The target is a metal-binding protein from Rhodobacterales. The site in question combines loops, a short helical stretch and a strand, offering exposed backbone among several arginines and acidic side chains.

Target sequence: MTHRIVVCSTCEGTDGKGFAARLRVALSERRMEFTVQDHDCMSNCARPLSVAFSAPGKATYLFGDIDPAGDLEDTLAFAALYAECADGWIEDARPAGRLRQCLIGRVPG

Starting design, a 69-residue helical minibinder: SMEEVLREFVEAAREAAKKAESKEEFRRLALEIYDKAVEENPEWSDDDVMEFRSRAMAEAEAILEEYFS

The two are predicted to dock like this:
């Protein structure tokens, strides 16, 4: 099973590539098996930084207004919740801190 | 109630729009107001937060267009 985090890397005013790089390092240090993909998604520039979580058979989550300087730890907290949840449908995202407030939407797997 | 919180958000966002010097500054200020509103309502479920976010951001964009178009 391959867990994915997609970070929008092309929206102006946010450091998506830097965030993705720091996220990759942190995930590796924690032995969390996620693939972080940069994506030049130009269709959702209203709420940068945009980040999505997906995995086969799990719900897909979309976040906006992620702060690259301040939200790394909360993104990692969400990743842990997501990895441990079999169907990806997290009943209570409070442990993910500010990411809960950044949640735009989720779709069942 | 969520309706009262939303009205307060709109009022604060309008005041922010009067003071902001750019679209970017307004969006940052509105996000700060939004974050505080959610923090002050810890009993909201994830679905409640998503509903409030949807409505608050729609109002913020309408205000942005009114003041900066």
């Amino acid at each position: 099973m391959t867990h994915r985090i997609v970070v929008c890397s092309t929206c102006e005013g946010t450091d998506g590539k830097g965030f993705a790089a720091r996220l990759r390092v942190a995930l590796s240090e924690r032995r969390m098996e996620f693939t972080v993909q940069d994506h030049d998604c130009m269709s959702n520039c209203a709420r940068p930084l945009s980040v999505a979580f997906s995995a086969p058979g799990k719900a897909t989550y979309l976040f906006g207004d992620i702060d690259p300087a301040g939200d790394l730890e909360d993104t990692l907290a969400f990743a842990a919740l997501y990895a441990e949840c079999a169907d990806g449908w997290i009943e209570d995202a409070r442990p993910a801190g500010r990411l809960r407030q950044c949640l735009i939407g989720r779709v069942p797997g | 109630s969520m309706e009262e919180v939303l009205r307060e958000f709109v009022e604060a966002a309008r005041e922010a729009a009067k003071k902001a010097e750019s679209k970017e500054e307004f969006r940052r200020l509105a996000l700060e107001i939004y974050d505080k509103a959610v923090e002050e309502n810890p009993e909201w479920s994830d679905d409640d937060v998503m509903e409030f976010r949807s409505r608050a951001m729609a109002e913020a964009e309408a205000i942005l267009e009114e003041y900066f178009s």

All structures and binding outcomes here come from computation, with nothing measured in the lab.

At the start, the binder's second helix lies against target Asp65, Arg98 and Gln101, and the following loop makes backbone hydrogen bonds to target Arg94 and Arg100. The third helix reaches from target Asp92 and Ala93, past the Ile104 to Arg106 strand, to Arg47. Each design is built from, and compared with, the best one so far, called the reference. Substitutions always refer to the binder.

Swapping in Glu61Gln is predicted to leave binding about as good as before. Glu61, on the third helix, forms a salt bridge with target Arg47, while the neutral glutamine finds no lasting partner. The bridge apparently contributes little, as is common for ion pairs that compete with water. The starting design remains the reference.

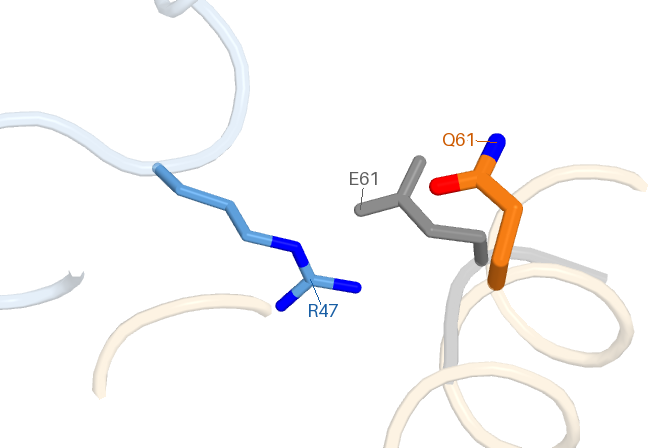
Glu61Gln beside target Arg47, with the old side chain in gray, the new one in orange and the target in blue. The close-ups each come from a single predicted structure, whose polar contacts are dashed; the text goes by what most predictions agree on, which may be fewer bonds.

Tyr34Ile + Glu39Asp + Arg53Asn + Glu61Asp comes out as probably looser than the reference in the prediction. Ile34 loses the tyrosine's packing and hydrogen bond at target Gln101. Asn53 hydrogen bonds to the backbone of target Gln101 and Leu103, but gives up the arginine's salt bridge to Asp65 and its packing on Cys102 and Ile104. Asp61 lets go of target Arg47, and position 39 stays marginal. These losses may outweigh some new packing elsewhere, and the design is dropped.

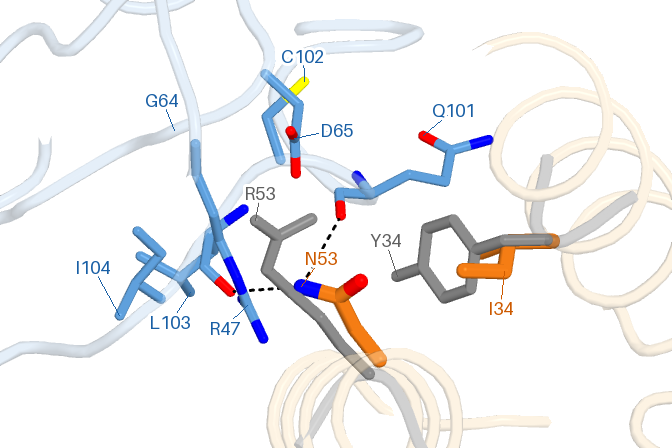
Arg53Asn and Tyr34Ile, with target Arg47, Asp65 and Gln101 through Ile104.

In terms of predicted binding, Arg27Val + Asp35Leu + Pro42Lys + Met57Glu is a long step backward. No reliable bound arrangement emerges, so only the old contacts can guide us. Leucine cannot reproduce Asp35's salt bridge to target Arg98 or hydrogen bond to Gln101. Replacing Pro42 may also loosen the loop that meets target Arg94, though no single substitution can be blamed.

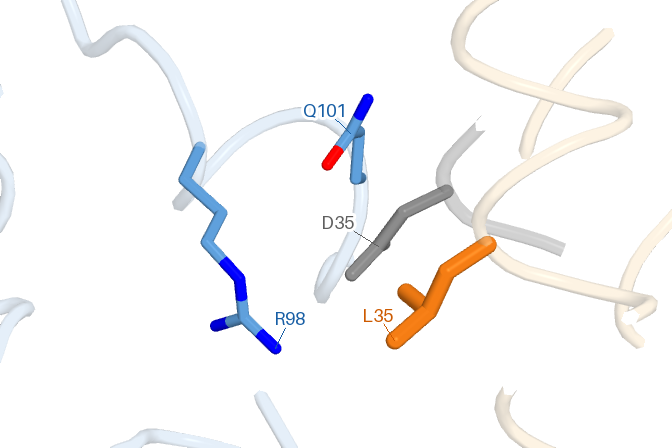
Asp35Leu next to target Arg98 and Gln101.

The computed verdict on Glu43Gln + Trp44Glu + Arg53Thr + Glu61Tyr is greatly reduced binding. Again the binder cannot be placed with confidence. Trp44 normally bonds to target Arg94 and Arg100 through its backbone, and its ring may help hold that backbone in position. Threonine, meanwhile, lacks the reach and charge that Arg53 brings to target Asp65.

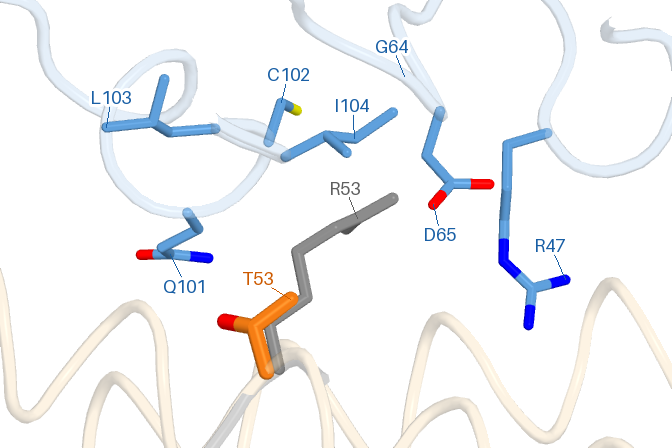
Arg53Thr laid onto the earlier design's pose, near target Arg47, Asp65 and Gln101 through Ile104.

Should the binder carry Leu31Glu, its affinity is expected to fall. Leu31, on the second helix, rests against target Asp65. Glutamate keeps that contact and adds a salt bridge to target Arg98, but puts negative charge beside the aspartate. The repulsion, or the cost of stripping water from the new charge, plausibly exceeds what the bridge returns.

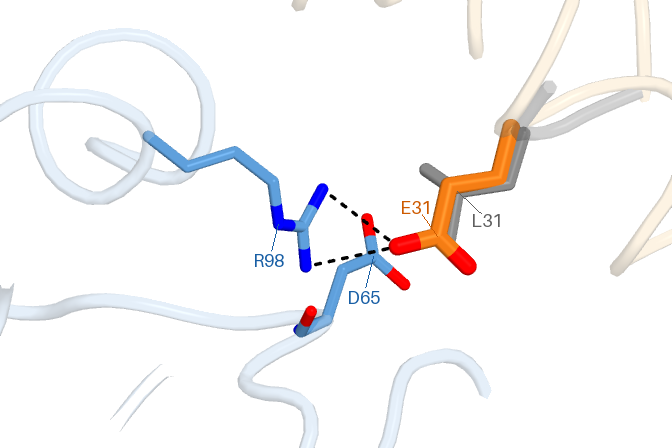
Leu31Glu with target Asp65 and Arg98.

Introducing Trp44Tyr + Met50Ile + Met57Val is predicted to make a stronger binder. The partners hardly change: Tyr44 keeps the backbone bonds to target Arg94 and Arg100, Ile50 sits on target Leu103 and Gly105, and Val57 lies against target Arg47. Packing against target Arg100 passes from binder Asp46 to Val49. Compact branched side chains may lose less freedom on binding than methionines do, but the contacts do not settle the cause. This design becomes the reference.

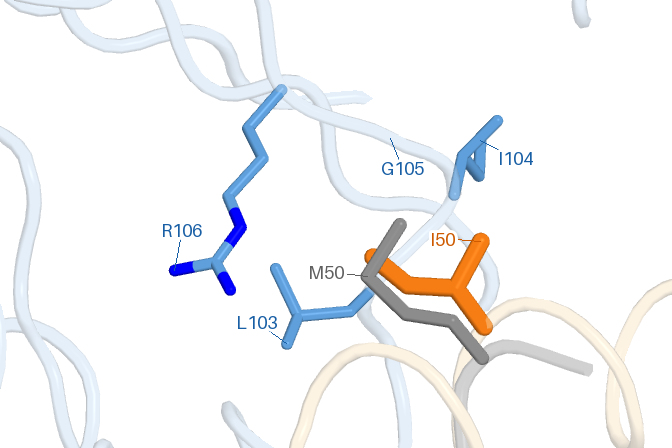
Met50Ile against target Leu103 through Arg106.

Leu31Val + Asp46Glu + Arg53Tyr + Val57Arg is modelled as probably far looser than this reference, with no dependable bound structure. Asp46, at the start of the third helix, normally hydrogen bonds to the backbone of target Ala93 and pairs with Arg100, a geometry that an extra methylene could upset. Tyr53 also cannot form the salt bridge to target Asp65, and Arg57 would bring positive charge toward target Arg47.

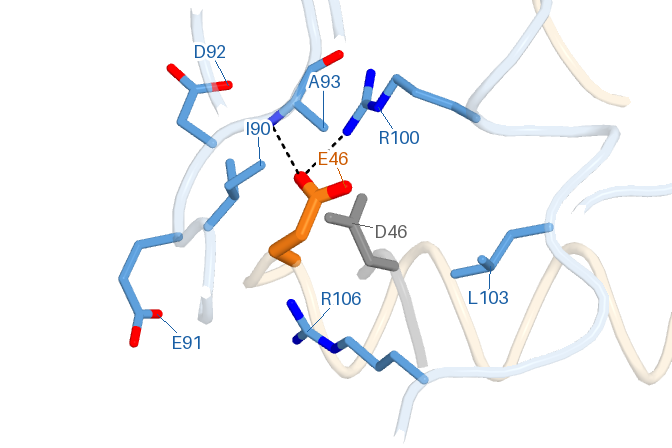
Asp46Glu among target Ile90 through Ala93, Arg100, Leu103 and Arg106.

For computed binding, Glu39Lys + Tyr44Trp + Asp46Glu + Arg53Leu is a major setback, and its placement on the target is uncertain. Tryptophan already supports the loop contacts in the starting design, so it is an unlikely main cause. Suspicion falls more on lengthening Asp46 and removing the charged partner of target Asp65, although neither is tested alone.

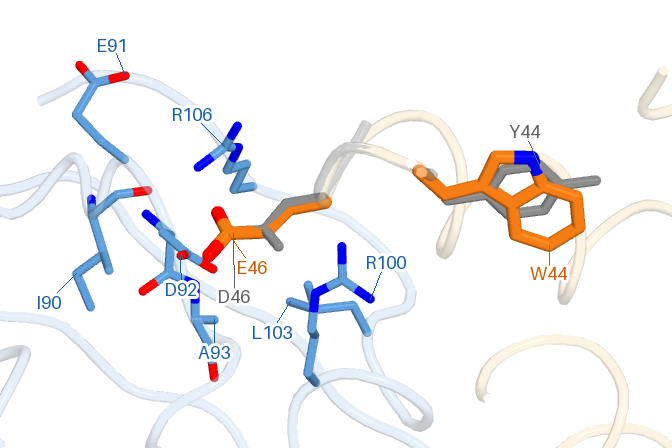
Asp46Glu and Tyr44Trp laid onto the earlier design's pose, with target Asp92, Ala93 and Arg100.

The verdict on Glu39Asp is essentially unchanged predicted binding. Both acids only graze target Gln101 from the second helix, so shortening the side chain seems to disturb little. The reference keeps Glu39.

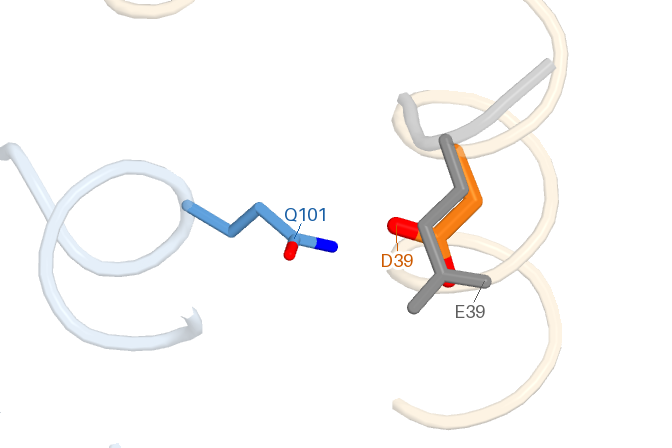
Glu39Asp near target Gln101.

With Leu6Phe + Leu31Met + Tyr44Trp + Ser45Thr in place, affinity is expected to hold roughly steady. Position 6, on the first helix, has no stable target contact either way. Met31 rests on target Asp65 as leucine does, and Thr45 keeps the backbone bond to target Arg100. Trp44 also bonds to that arginine but loses target Arg94. These fairly conservative substitutions appear tolerable together, and none is carried forward.

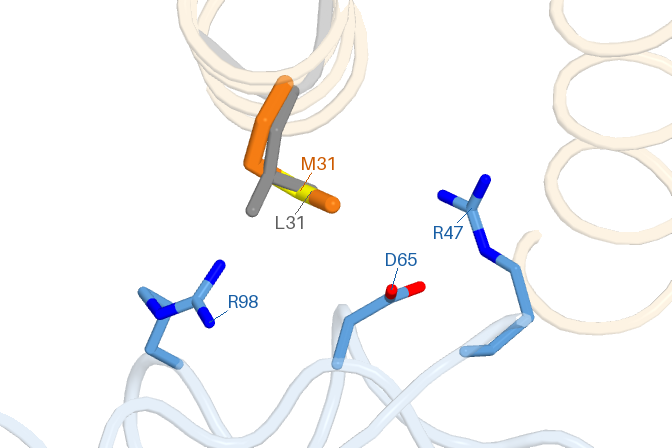
Leu31Met with target Arg47, Asp65 and Arg98.

Swapping in Leu31Ile + Glu43Gln + Asp47Glu + Val49Leu is predicted to leave a much weaker binder. Ile31 still touches target Asp65, Glu47 retains the salt bridge to target Arg106, and Leu49 reaches target Gln101 as well as Arg100. Binder Ser45 loses its backbone bond to target Arg100, and position 43 its faint contact with target Arg94. The contacts do not readily explain so large a drop.

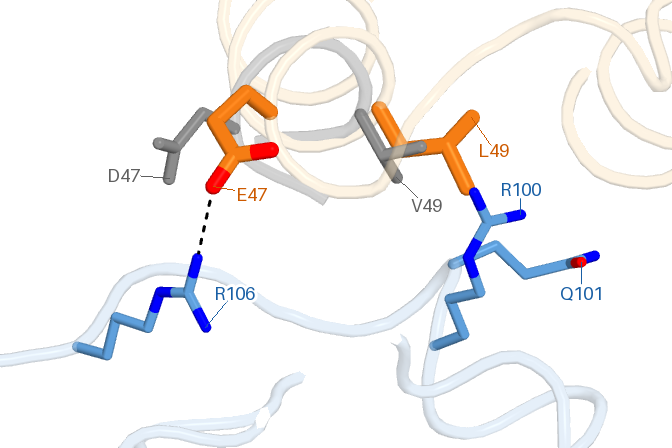
Val49Leu and Asp47Glu beside target Arg100, Gln101 and Arg106.

The prediction flags Arg27Trp + Tyr44Leu + Asp46Phe + Val49Thr as probably much looser than the reference, and yields no trustworthy complex. Phenylalanine can supply neither Asp46's hydrogen bond to target Ala93 nor its salt bridge to Arg100. That is a likely contributor, although position 44 also loses its ring and position 49 becomes more polar.

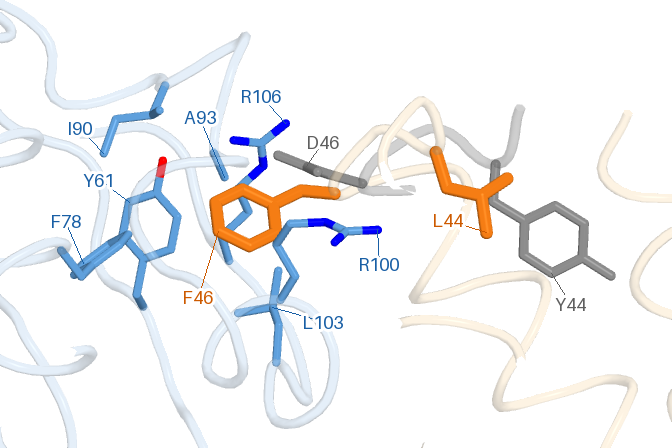
Asp46Phe and Tyr44Leu, with target residues including Ile90, Ala93, Arg100 and Leu103.

In terms of modelled binding, Leu31Tyr is a large step backward. Tyrosine lies against target Asp65 just as leucine does, so the contacts show no obvious cause. A bulky, rigid ring may fit poorly where leucine and flexible methionine are accommodated. Because the substitution comes alone, it does establish that the prediction is sensitive to position 31.

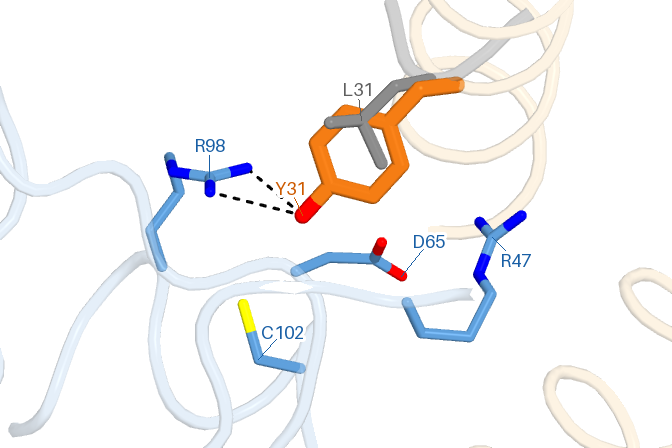
Leu31Tyr among target Arg47, Asp65, Arg98 and Cys102.

The computed verdict on Tyr34Arg + Asp35Gly + Ser45Thr + Arg53Asn is improved binding. Arg34 gives up the tyrosine's hold on target Gln101 and takes over the salt bridge to Asp65, despite lying near target Arg47. Asn53 packs against that arginine and hydrogen bonds to the backbone of target Gln101 and Leu103. Gly35 loses the bridge to target Arg98, Thr45 only brushes target Arg100, and binder Glu61 gains contact with target Ala46.

Compare the earlier Asn53 design, where Ile34 could not replace the lost bridge. The likely lesson is that asparagine suits the target's backbone provided another residue attends to Asp65, though the pair is never isolated. All four substitutions enter the reference.

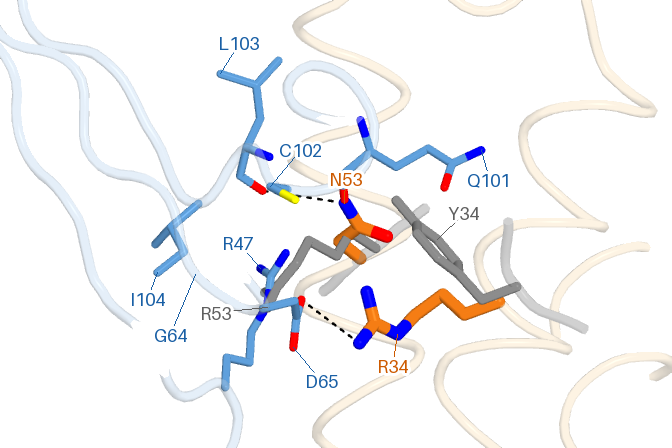
Arg53Asn and Tyr34Arg, with target Arg47, Asp65 and Gln101 through Ile104.

Should the binder carry Arg34Tyr + Val38Glu + Pro42Leu + Ile50Leu, its predicted affinity falls sharply. No convincing binding mode is found. With Asn53 present, restoring Tyr34 would again leave target Asp65 without its salt bridge. The design also removes the loop proline and reshapes the side chain covering target Leu103, Ile104 and Gly105, so several causes are possible.

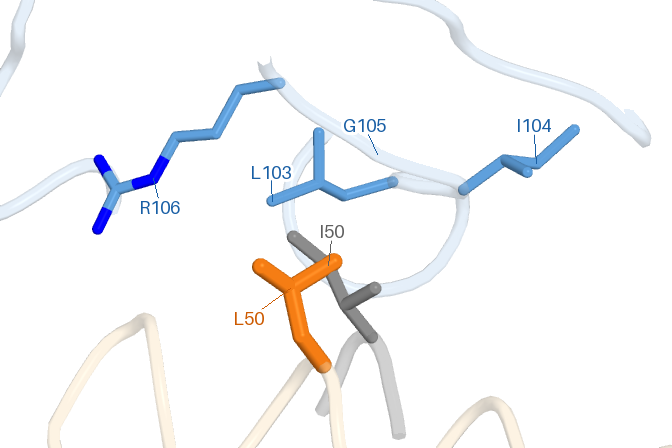
Ile50Leu against target Leu103 through Arg106.

Putting in Thr45Glu is expected to give about an equally good binder. Either loop residue makes only glancing contact with target Arg100, and the glutamate forms no salt bridge. Simply placing an opposite charge nearby seems insufficient, and Thr45 stays.

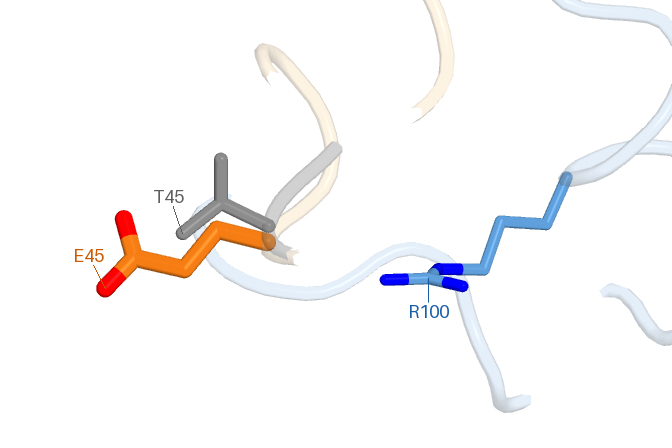
Thr45Glu near target Arg100.

Leu31Gln + Arg34Lys + Glu39Asp + Tyr44Phe is computed to be probably far looser than the reference. Lys34 keeps the positive charge but loses the salt bridge, scarcely reaching target Asp65. Gln31 still touches that aspartate, Asp39 keeps the hydrogen bond that Glu39 now makes to target Gln101, and Phe44 preserves the loop's backbone bonds. Arginine's longer reach may matter here, though a polar residue at sensitive position 31 could also contribute.

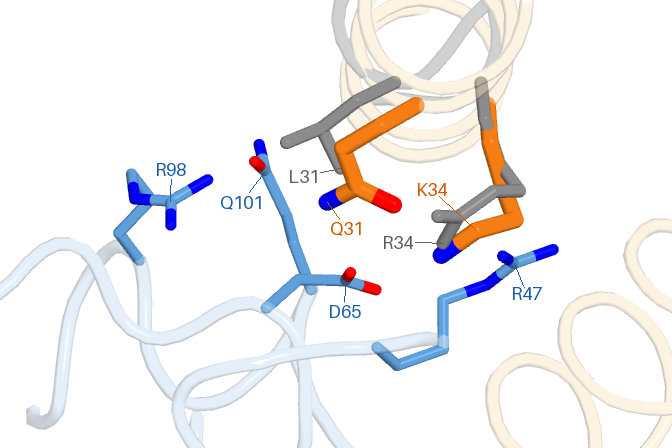
Arg34Lys and Leu31Gln with target Arg47, Asp65, Arg98 and Gln101.

As far as predicted binding goes, Val38Ile is an improvement. Valine on the second helix only skims target Arg100 and Gln101, whereas isoleucine, one carbon larger, packs properly against Gln101. It probably fills a small gap while keeping the same branched, nonpolar character. This gain belongs to a single substitution, and Ile38 joins the reference.

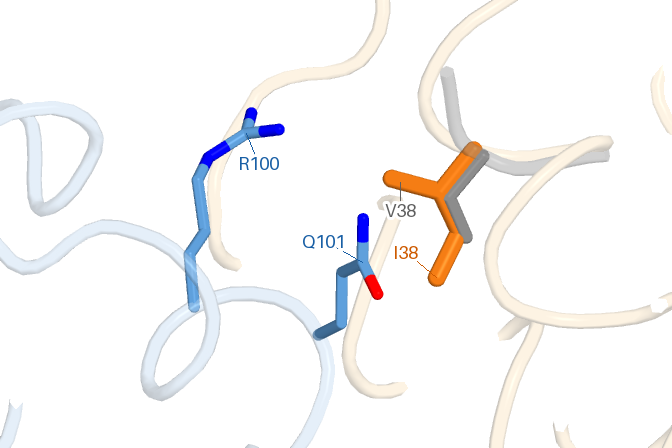
Val38Ile beside target Arg100 and Gln101.

The verdict on Leu31Phe + Asp46Glu + Val49Phe + Glu61Ser is strongly reduced binding in the prediction. Phe31 adds contacts with target Arg98, Gln101 and Cys102, Glu46 keeps the links to target Ala93 and Arg100, and Phe49 stays on that arginine. Position 61 has no lasting contact before or after. Elsewhere, binder Glu39 and Tyr44 lose their hydrogen bonds to target Gln101 and Arg100 respectively, and Ile50 leaves target Ile104. The larger side chains may win local contacts by nudging the rest of the interface out of place.

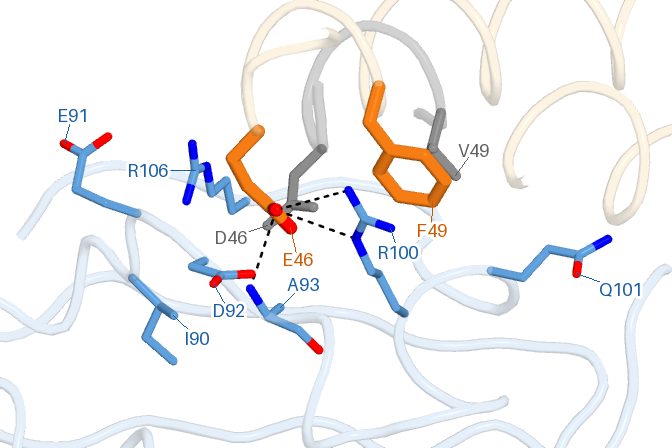
Asp46Glu and Val49Phe, with target Ile90 through Ala93, Arg100, Gln101 and Arg106.

The best design overall is therefore the one that adds Val38Ile. Relative to the start it carries Tyr34Arg + Asp35Gly + Val38Ile + Trp44Tyr + Ser45Thr + Met50Ile + Arg53Asn + Met57Val, and it is predicted to bind far better, with a confidently modelled interface.

Final sequence: SMEEVLREFVEAAREAAKKAESKEEFRRLALEIRGKAIEENPEYTDDDVIEFNSRAVAEAEAILEEYFS

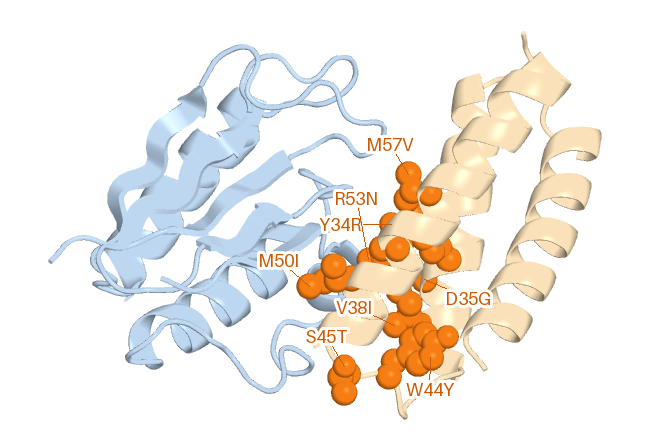
The final complex, with the target in pale blue, the binder in pale orange and side chains that differ from the start as orange spheres.

For this target, the predictions favor well-placed polar groups surrounded by modest nonpolar side chains. On the polar side, binder Arg34 pairs with target Asp65, while Asn53 bonds to the backbone of target Gln101 and Leu103. Binder Asp46 engages target Ala93 and Arg100, Asp47 pairs with target Arg106, and Glu39 bonds to target Gln101. The loop bearing Pro42 and an aromatic residue at 44 presents its backbone to target Arg94 and Arg100. The favored packing puts Leu31 on target Asp65, Ile38 on target Gln101, Val49 on target Arg100, Ile50 across target Leu103 to Gly105, and Val57 on target Arg47.

The clearest things to avoid are glutamate and tyrosine at binder position 31. On weaker evidence from combined substitutions, the predictions also disfavor enlarging Asp46 or Val49, replacing Pro42, and leaving target Asp65 without an arginine partner. Changing the charge at binder positions 45 and 61 makes little predicted difference where it is tested alone.